Engineer: Which surface does this nanobody cover on its target, a transcriptional regulator from Acidithiobacillaceae?

Target sequence: MNLISYLDEFGNSALAQALGVTPSLISQWKTGRRNISPESAIRIERATAGAVTRAELRPDIFGPLHHEPQDRGAA

Starting nanobody: QVQLVESGGGLVQAGGSLRLSCAASGLTLSDYNLGWFRQAPGKEREFVAAITWAGLLYYADSVKGRFTISRDNSKNTQYLQMNSLKPEDTAVYYCAAGDPDRGNFFRDVDYWGQGTQVTVSS

Structure prediction before any mutation:
């Protein structure tokens, strides 16, 4: 399941609470205003029990093992 | 040795309620993804409800608004409150636990209970 579909069904607040982050950060991830770091991608996958995977969130890093890590300068 | 033991099943009239319990030994439930699955005769086992180790809740569409999963860490037990039961809910209900580090809980359950029968009469 991609992050947008997940959040449309389950809401931003539940994920924010599970991760210990603000709903604003979840919204910024959803809209693409902020990159999802590799560490955050792993945390999202673990918190959602695999409903949203790190490969879905950062295919450039965790995709089918053919990609070099890329980062847009997010923190 | 890990054991998951379900209780609380039985026969109930449509519209009624049951509360299933799943007591764990050999693992600490708060460290695991937890859930319930069910299997009716002649059907594949299907997902019912889950609570992740981080506290996220999932329900199958067929049970949303009627069933509530919860856990009590002090008793090392998870629960499934089933309200407004329908004949279609008749199945063997299985308690499940999964290691959050081993992948997708919905596909890869690590531990199963032996099951408890729920029968809903019309």
């Amino acid at each position: 399941m991609n992050l947008i579909s997940y959040l449309d069904e389950f809401g931003n607040s539940a994920l924010a609470q599970a991760l210990g982050v603000t709903p604003s950060l979840i919204s910024q991830w959803k809209t693409g205003r902020r990159n999802i770091s590799p560490e955050s991608a792993i945390r999202i996958e673990r918190a959602t029990a695999g409903a949203v995977t790190r490969a879905e969130l950062r295919p450039d890093i965790f995709g089918p093992l053919h990609h070099e890590p890329q980062d847009r300068g997010a923190a | 040795q890990v054991q998951l033991v379900e209780s609380g099943g039985g026969l109930v009239q449509a519209g009624g309620s049951l509360r299933l319990s799943c007591a764990a030994s050999g693992l600490t439930l708060s460290d695991y993804n937890l859930g319930w699955f069910r299997q009716a005769p002649g059907k594949e086992r299907e997902f019912v409800a889950a609570i992740t180790w981080a506290g996220l809740l999932y329900y199958a569409d067929s049970v949303k608004g009627r069933f509530t999963i919860s856990r009590d860490n002090s008793k090392n037990t998870q629960y499934l409150q089933m309200n407004s039961l329908k004949p279609e809910d008749t199945a063997v209900y299985y308690c499940a636990a999964g290691d959050p580090d081993r992948g997708n809980f919905f596909r890869d359950v690590d531990y199963w209970g032996q099951g408890t029968q729920v029968t809903v009469s019309s």

Analyst: It covers a helical patch, including target Y6, F10, L15 and R46 to T48, and the loop from A49 to A51. Numbering is sequential along each chain, not an antibody scheme. Every structure and binding verdict here is computed from a model, not measured. Each round is compared with the reference, the best design so far.

Engineer: What does the replacement F106K in CDR3 do?

Analyst: Predicted binding is reduced. Binder F106 rests against target A51, whereas the lysine variant has no reliable placement. A charged side chain probably suits that small nonpolar contact poorly.

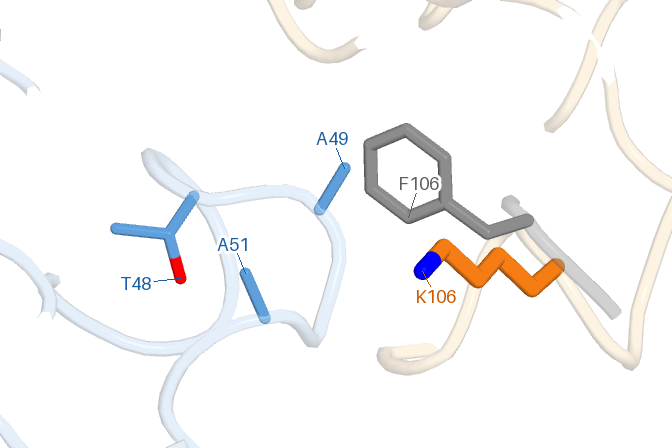
F106K near target T48, A49 and A51, with the old side chain gray, the new one orange and target residues blue. Throughout, dashed lines are the polar contacts of just the one model drawn; some don't hold up in repeat predictions, and the text doesn't count them.

Engineer: And T52R, in CDR2?

Analyst: It reduces predicted binding. Binder T52 hydrogen-bonds to the target's A47 backbone and touches A49. With arginine the model finds no convincing arrangement, perhaps for lack of room.

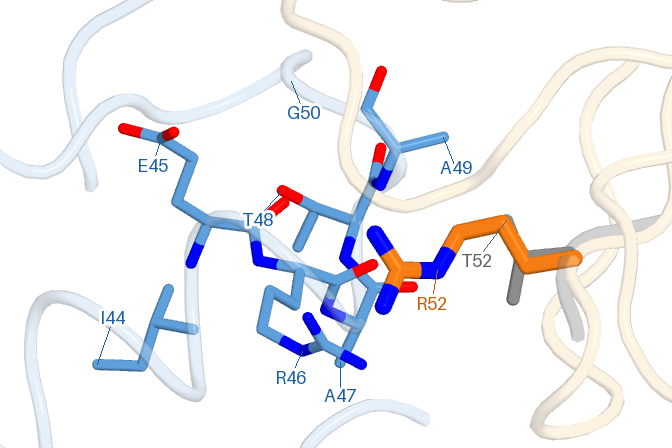
T52R overlaid on the earlier pose, beside target I44 through G50.

Engineer: How does W53Y in CDR2 fare?

Analyst: Predicted binding is greatly improved, making this the reference. Tryptophan hydrogen-bonds to the target's R46 backbone. Tyrosine also bonds to R46 and adds packing against R46 and A47, though binder T52 loses contact with target A49. The smaller ring may fit more closely.

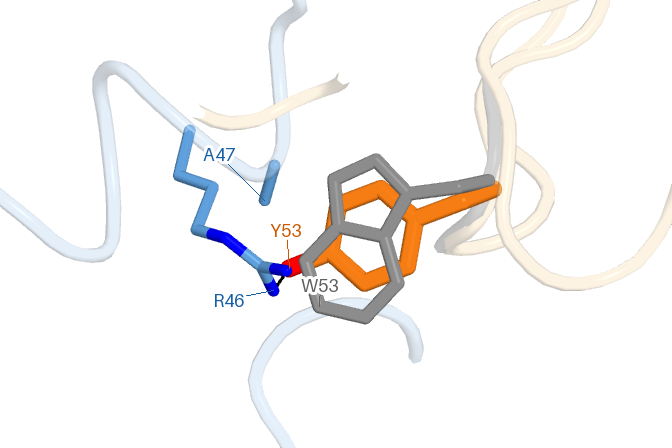
W53Y with target R46 and A47.

Engineer: What about F105L with F106D, in CDR3?

Analyst: Together they sharply reduce predicted binding. In the reference, binder F105 makes a backbone hydrogen bond with target A49, and F106 lies against A49 and A51. The variant shifts, with both new residues meeting target P64 and the aspartate also reaching L65 and H66. Losing the rings may unseat the loop, but neither replacement can be singled out.

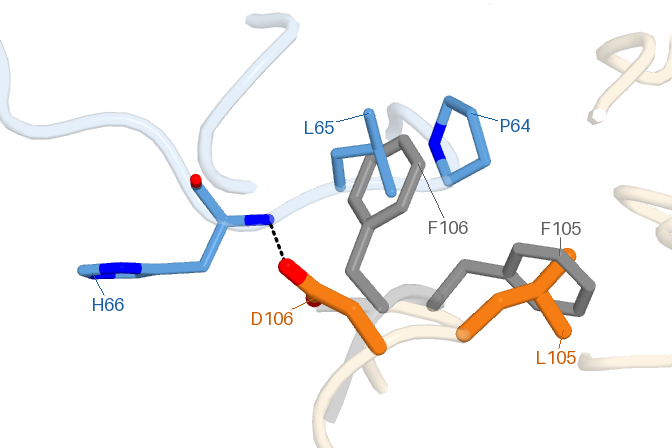
F105L and F106D by target P64, L65 and H66, with the old binder overlaid on the new pose.

Engineer: What happens with N33R, in CDR1?

Analyst: Predicted binding is much reduced. Asparagine only grazes target A49, and the arginine variant cannot be placed with confidence. The gap may be too small for it.

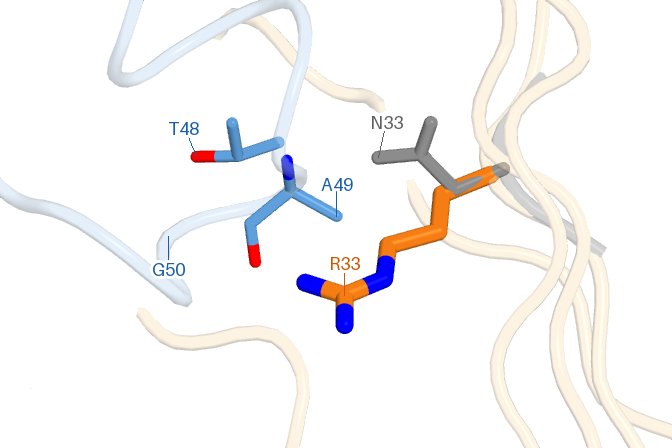
N33R overlaid on the earlier pose, near target T48, A49 and G50.

Engineer: And N33H?

Analyst: Predicted binding is improved, and the replacement joins W53Y in the reference. Histidine turns that glancing touch into packing on target A49 and hydrogen-bonds to the R46 backbone. Binder T52 gains packing on target A47, while Y53 loses it and P100 eases away from target R46. A compact polar ring seems to suit the gap.

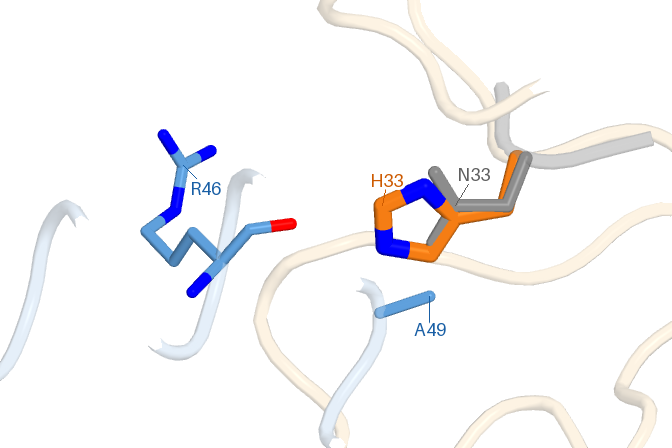
N33H with target R46 and A49.

Engineer: What does G103L do in CDR3?

Analyst: It reduces predicted binding. Glycine and leucine both just brush target E45, A49 and G50, so contacts don't explain the loss. The loop may need glycine's flexibility.

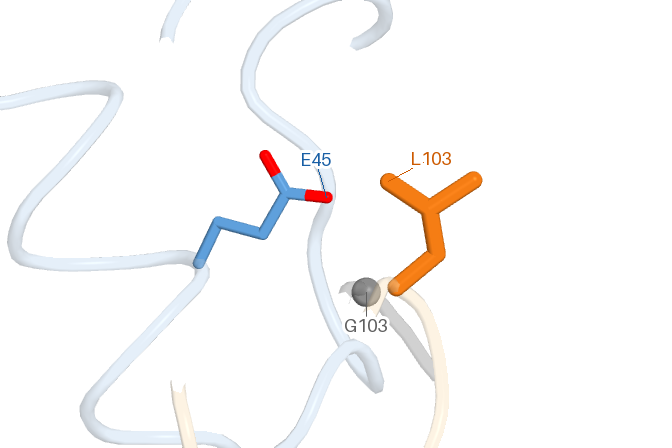
G103L near target E45.

Engineer: How about L56D in CDR2 with P100S in CDR3?

Analyst: Predicted binding is heavily reduced, and no dependable pose emerges. Binder L56 nestles among target A14, L15, A18, A47 and T48, while P100 skims R46. Burying a charge in that largely nonpolar patch is the likelier cause, though the effects aren't separated.

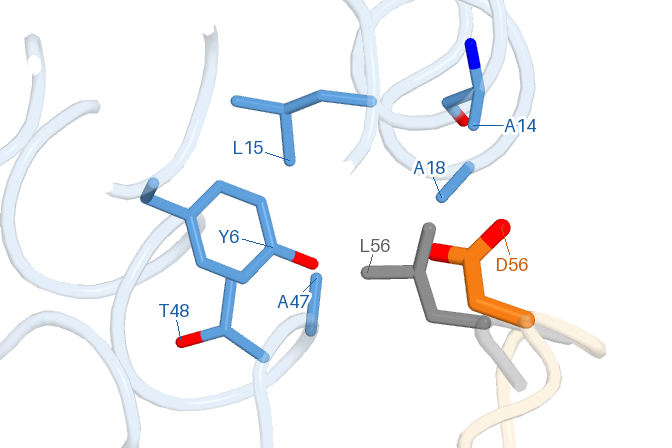
L56D overlaid on the earlier pose, among target Y6, A14, L15, A18, A47 and T48.

Engineer: What follows from H33F?

Analyst: A large reduction in predicted binding, with the placement left uncertain. Phenylalanine keeps a ring but cannot make histidine's hydrogen bond to the target's R46 backbone, and its extra bulk may crowd A49.

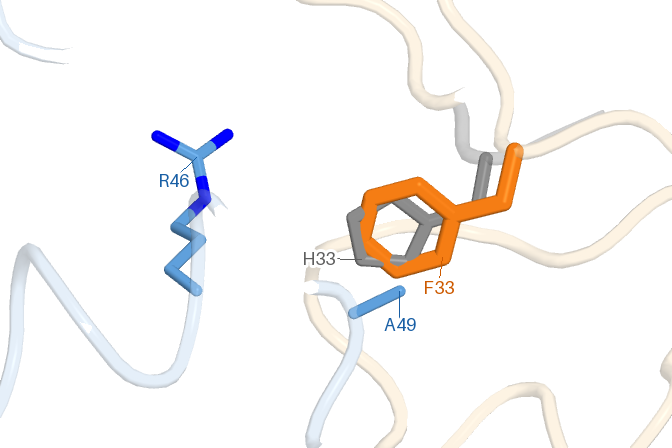
H33F with target R46 and A49.

Engineer: And T52L?

Analyst: Predicted binding is strongly reduced. Threonine bonds to the target's A47 backbone and sits against A47 and T48, whereas leucine yields no trustworthy pose. Like arginine, it is larger and lacks a hydroxyl, and either difference could matter.

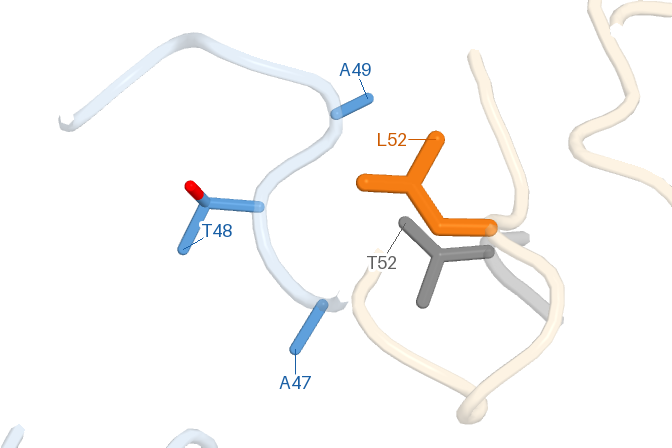
T52L with target A47, T48 and A49.

Engineer: What about N104D in CDR3?

Analyst: It reduces predicted binding. Asparagine hydrogen-bonds to the target's G50 backbone, while aspartate only grazes A49 and G50. The amide probably donates that bond, which a carboxylate cannot do.

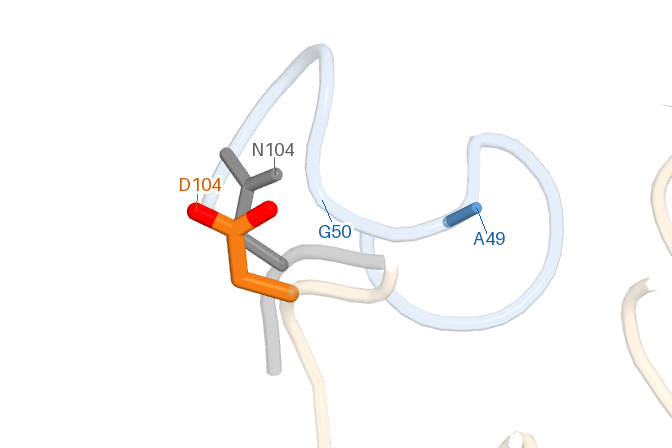
N104D with target A49 and G50.

Engineer: How does T52S fare with D108N in CDR3?

Analyst: The pair improves predicted binding, and both enter the reference. Serine keeps the bond to the target's A47 backbone but gives up threonine's packing on A47 and T48. Binder position 108 makes no stable target contact either way. A smaller hydroxyl side chain may ease crowding, but either replacement could be responsible.

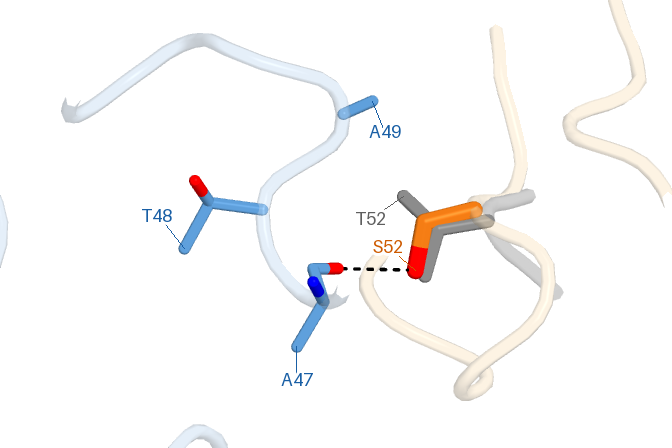
T52S with target A47, T48 and A49.

Engineer: What does A54S do in CDR2?

Analyst: Predicted binding is reduced. Serine retains alanine's packing against target A18 and A47 and even adds a hydrogen bond to the A47 backbone. Contacts alone don't account for this, though stripping water from a hydroxyl may cost more than the bond returns.

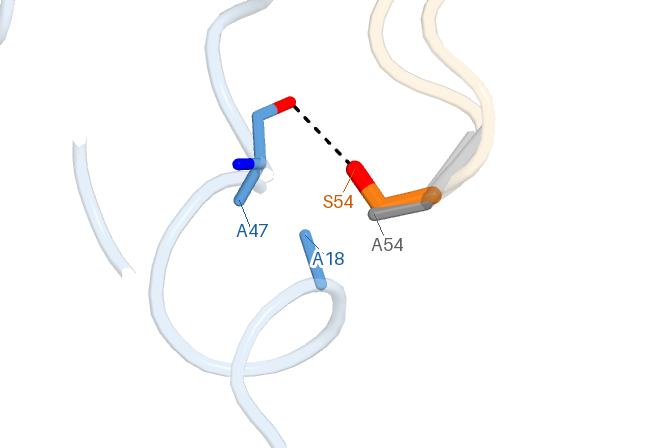
A54S with target A18 and A47.

Engineer: And Y58H, in CDR2?

Analyst: It greatly reduces predicted binding. Histidine keeps tyrosine's hydrogen bond to target Y6 and its packing on Y6, F10 and T48, but loses A51 and the bond to the T48 backbone. Binder F105 gains packing on target A49, while binder D61 approaches the similarly charged target E9. The shorter ring probably cannot span the site.

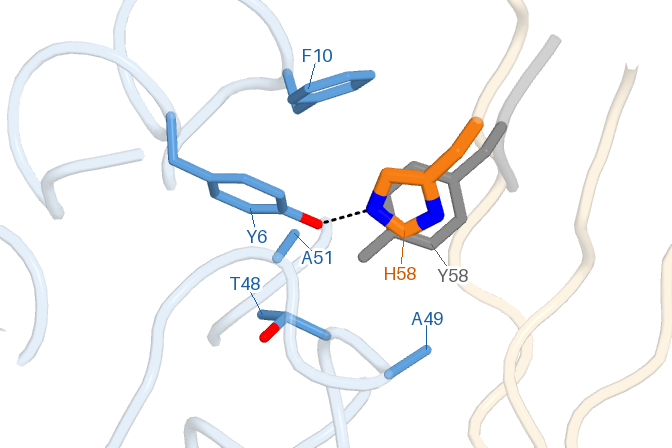
Y58H with target Y6, F10, T48, A49 and A51.

Engineer: What comes of Y53K?

Analyst: Predicted binding is much reduced, with no well-defined pose. In this reference, tyrosine lies against target R46. Lysine removes the ring and brings a positive charge toward that arginine, plausibly repelling it.

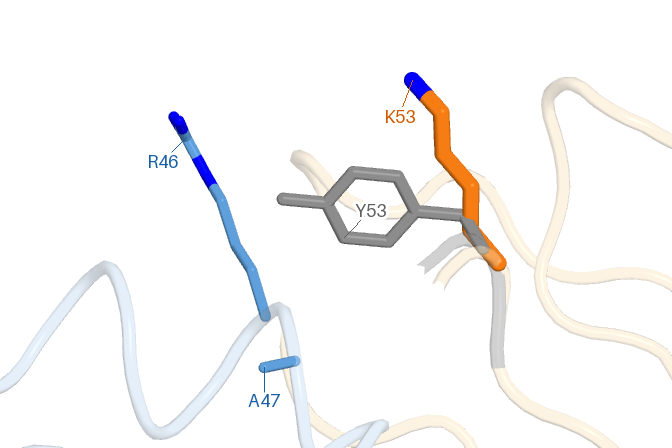
Y53K with target R46 and A47.

Engineer: And G103E?

Analyst: Predicted binding is reduced. Glycine brushes target A49, glutamate brushes E45 and G50, and binder N104 loses its packing on G50. Repulsion from target E45 may contribute, but uncharged leucine also does worse, suggesting that a side chain here disturbs the loop.

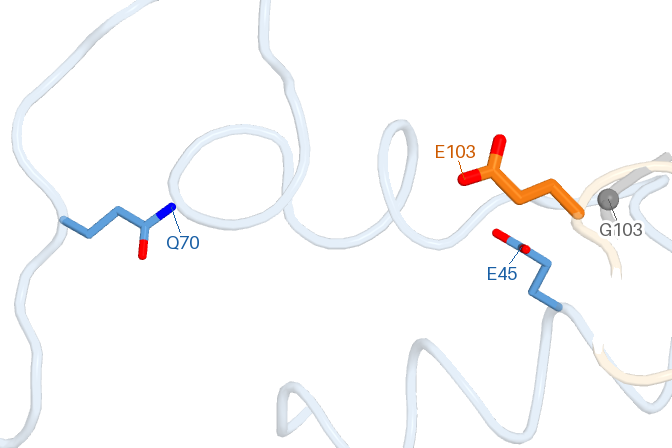
G103E with target E45 and Q70.

Engineer: Which design is best overall?

Analyst: The one carrying N33H, T52S, W53Y and D108N, with predicted binding greatly improved over the start and a confidently modelled interface.

Final nanobody: QVQLVESGGGLVQAGGSLRLSCAASGLTLSDYHLGWFRQAPGKEREFVAAISYAGLLYYADSVKGRFTISRDNSKNTQYLQMNSLKPEDTAVYYCAAGDPDRGNFFRNVDYWGQGTQVTVSS

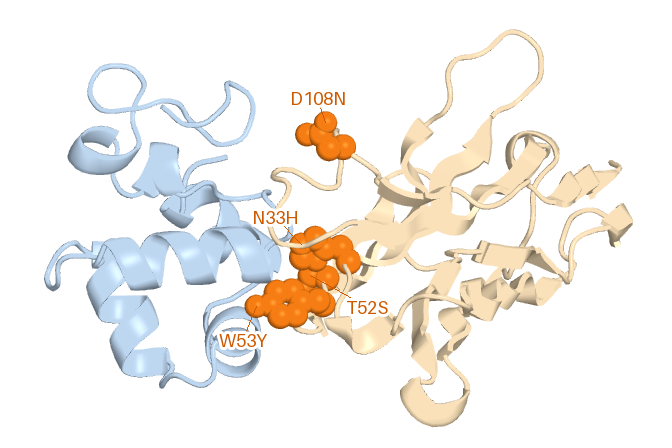
The final complex, with the target pale blue, the binder pale orange and side chains that differ from the start as orange spheres.

Engineer: So what does this target want from a binder?

Analyst: The predictions favor a close fit along target R46 to A51, with hydrogen bonds to its backbone. On the binder, that means histidine at 33, a small hydroxyl side chain at 52, tyrosine at 53 against target R46, and asparagine at 104. Y58 bridges target Y6 and T48, while nonpolar A54 and L56 cover the alanine-rich patch. CDR3 fares best with G103, F105 and F106 kept. Binder K64 and D101 form modelled salt bridges with target E9 and R46, though no round tests them.

The predictions disfavor bulky side chains at 52, arginine or phenylalanine at 33, a positive charge at 53, and polar or charged groups at the nonpolar contacts.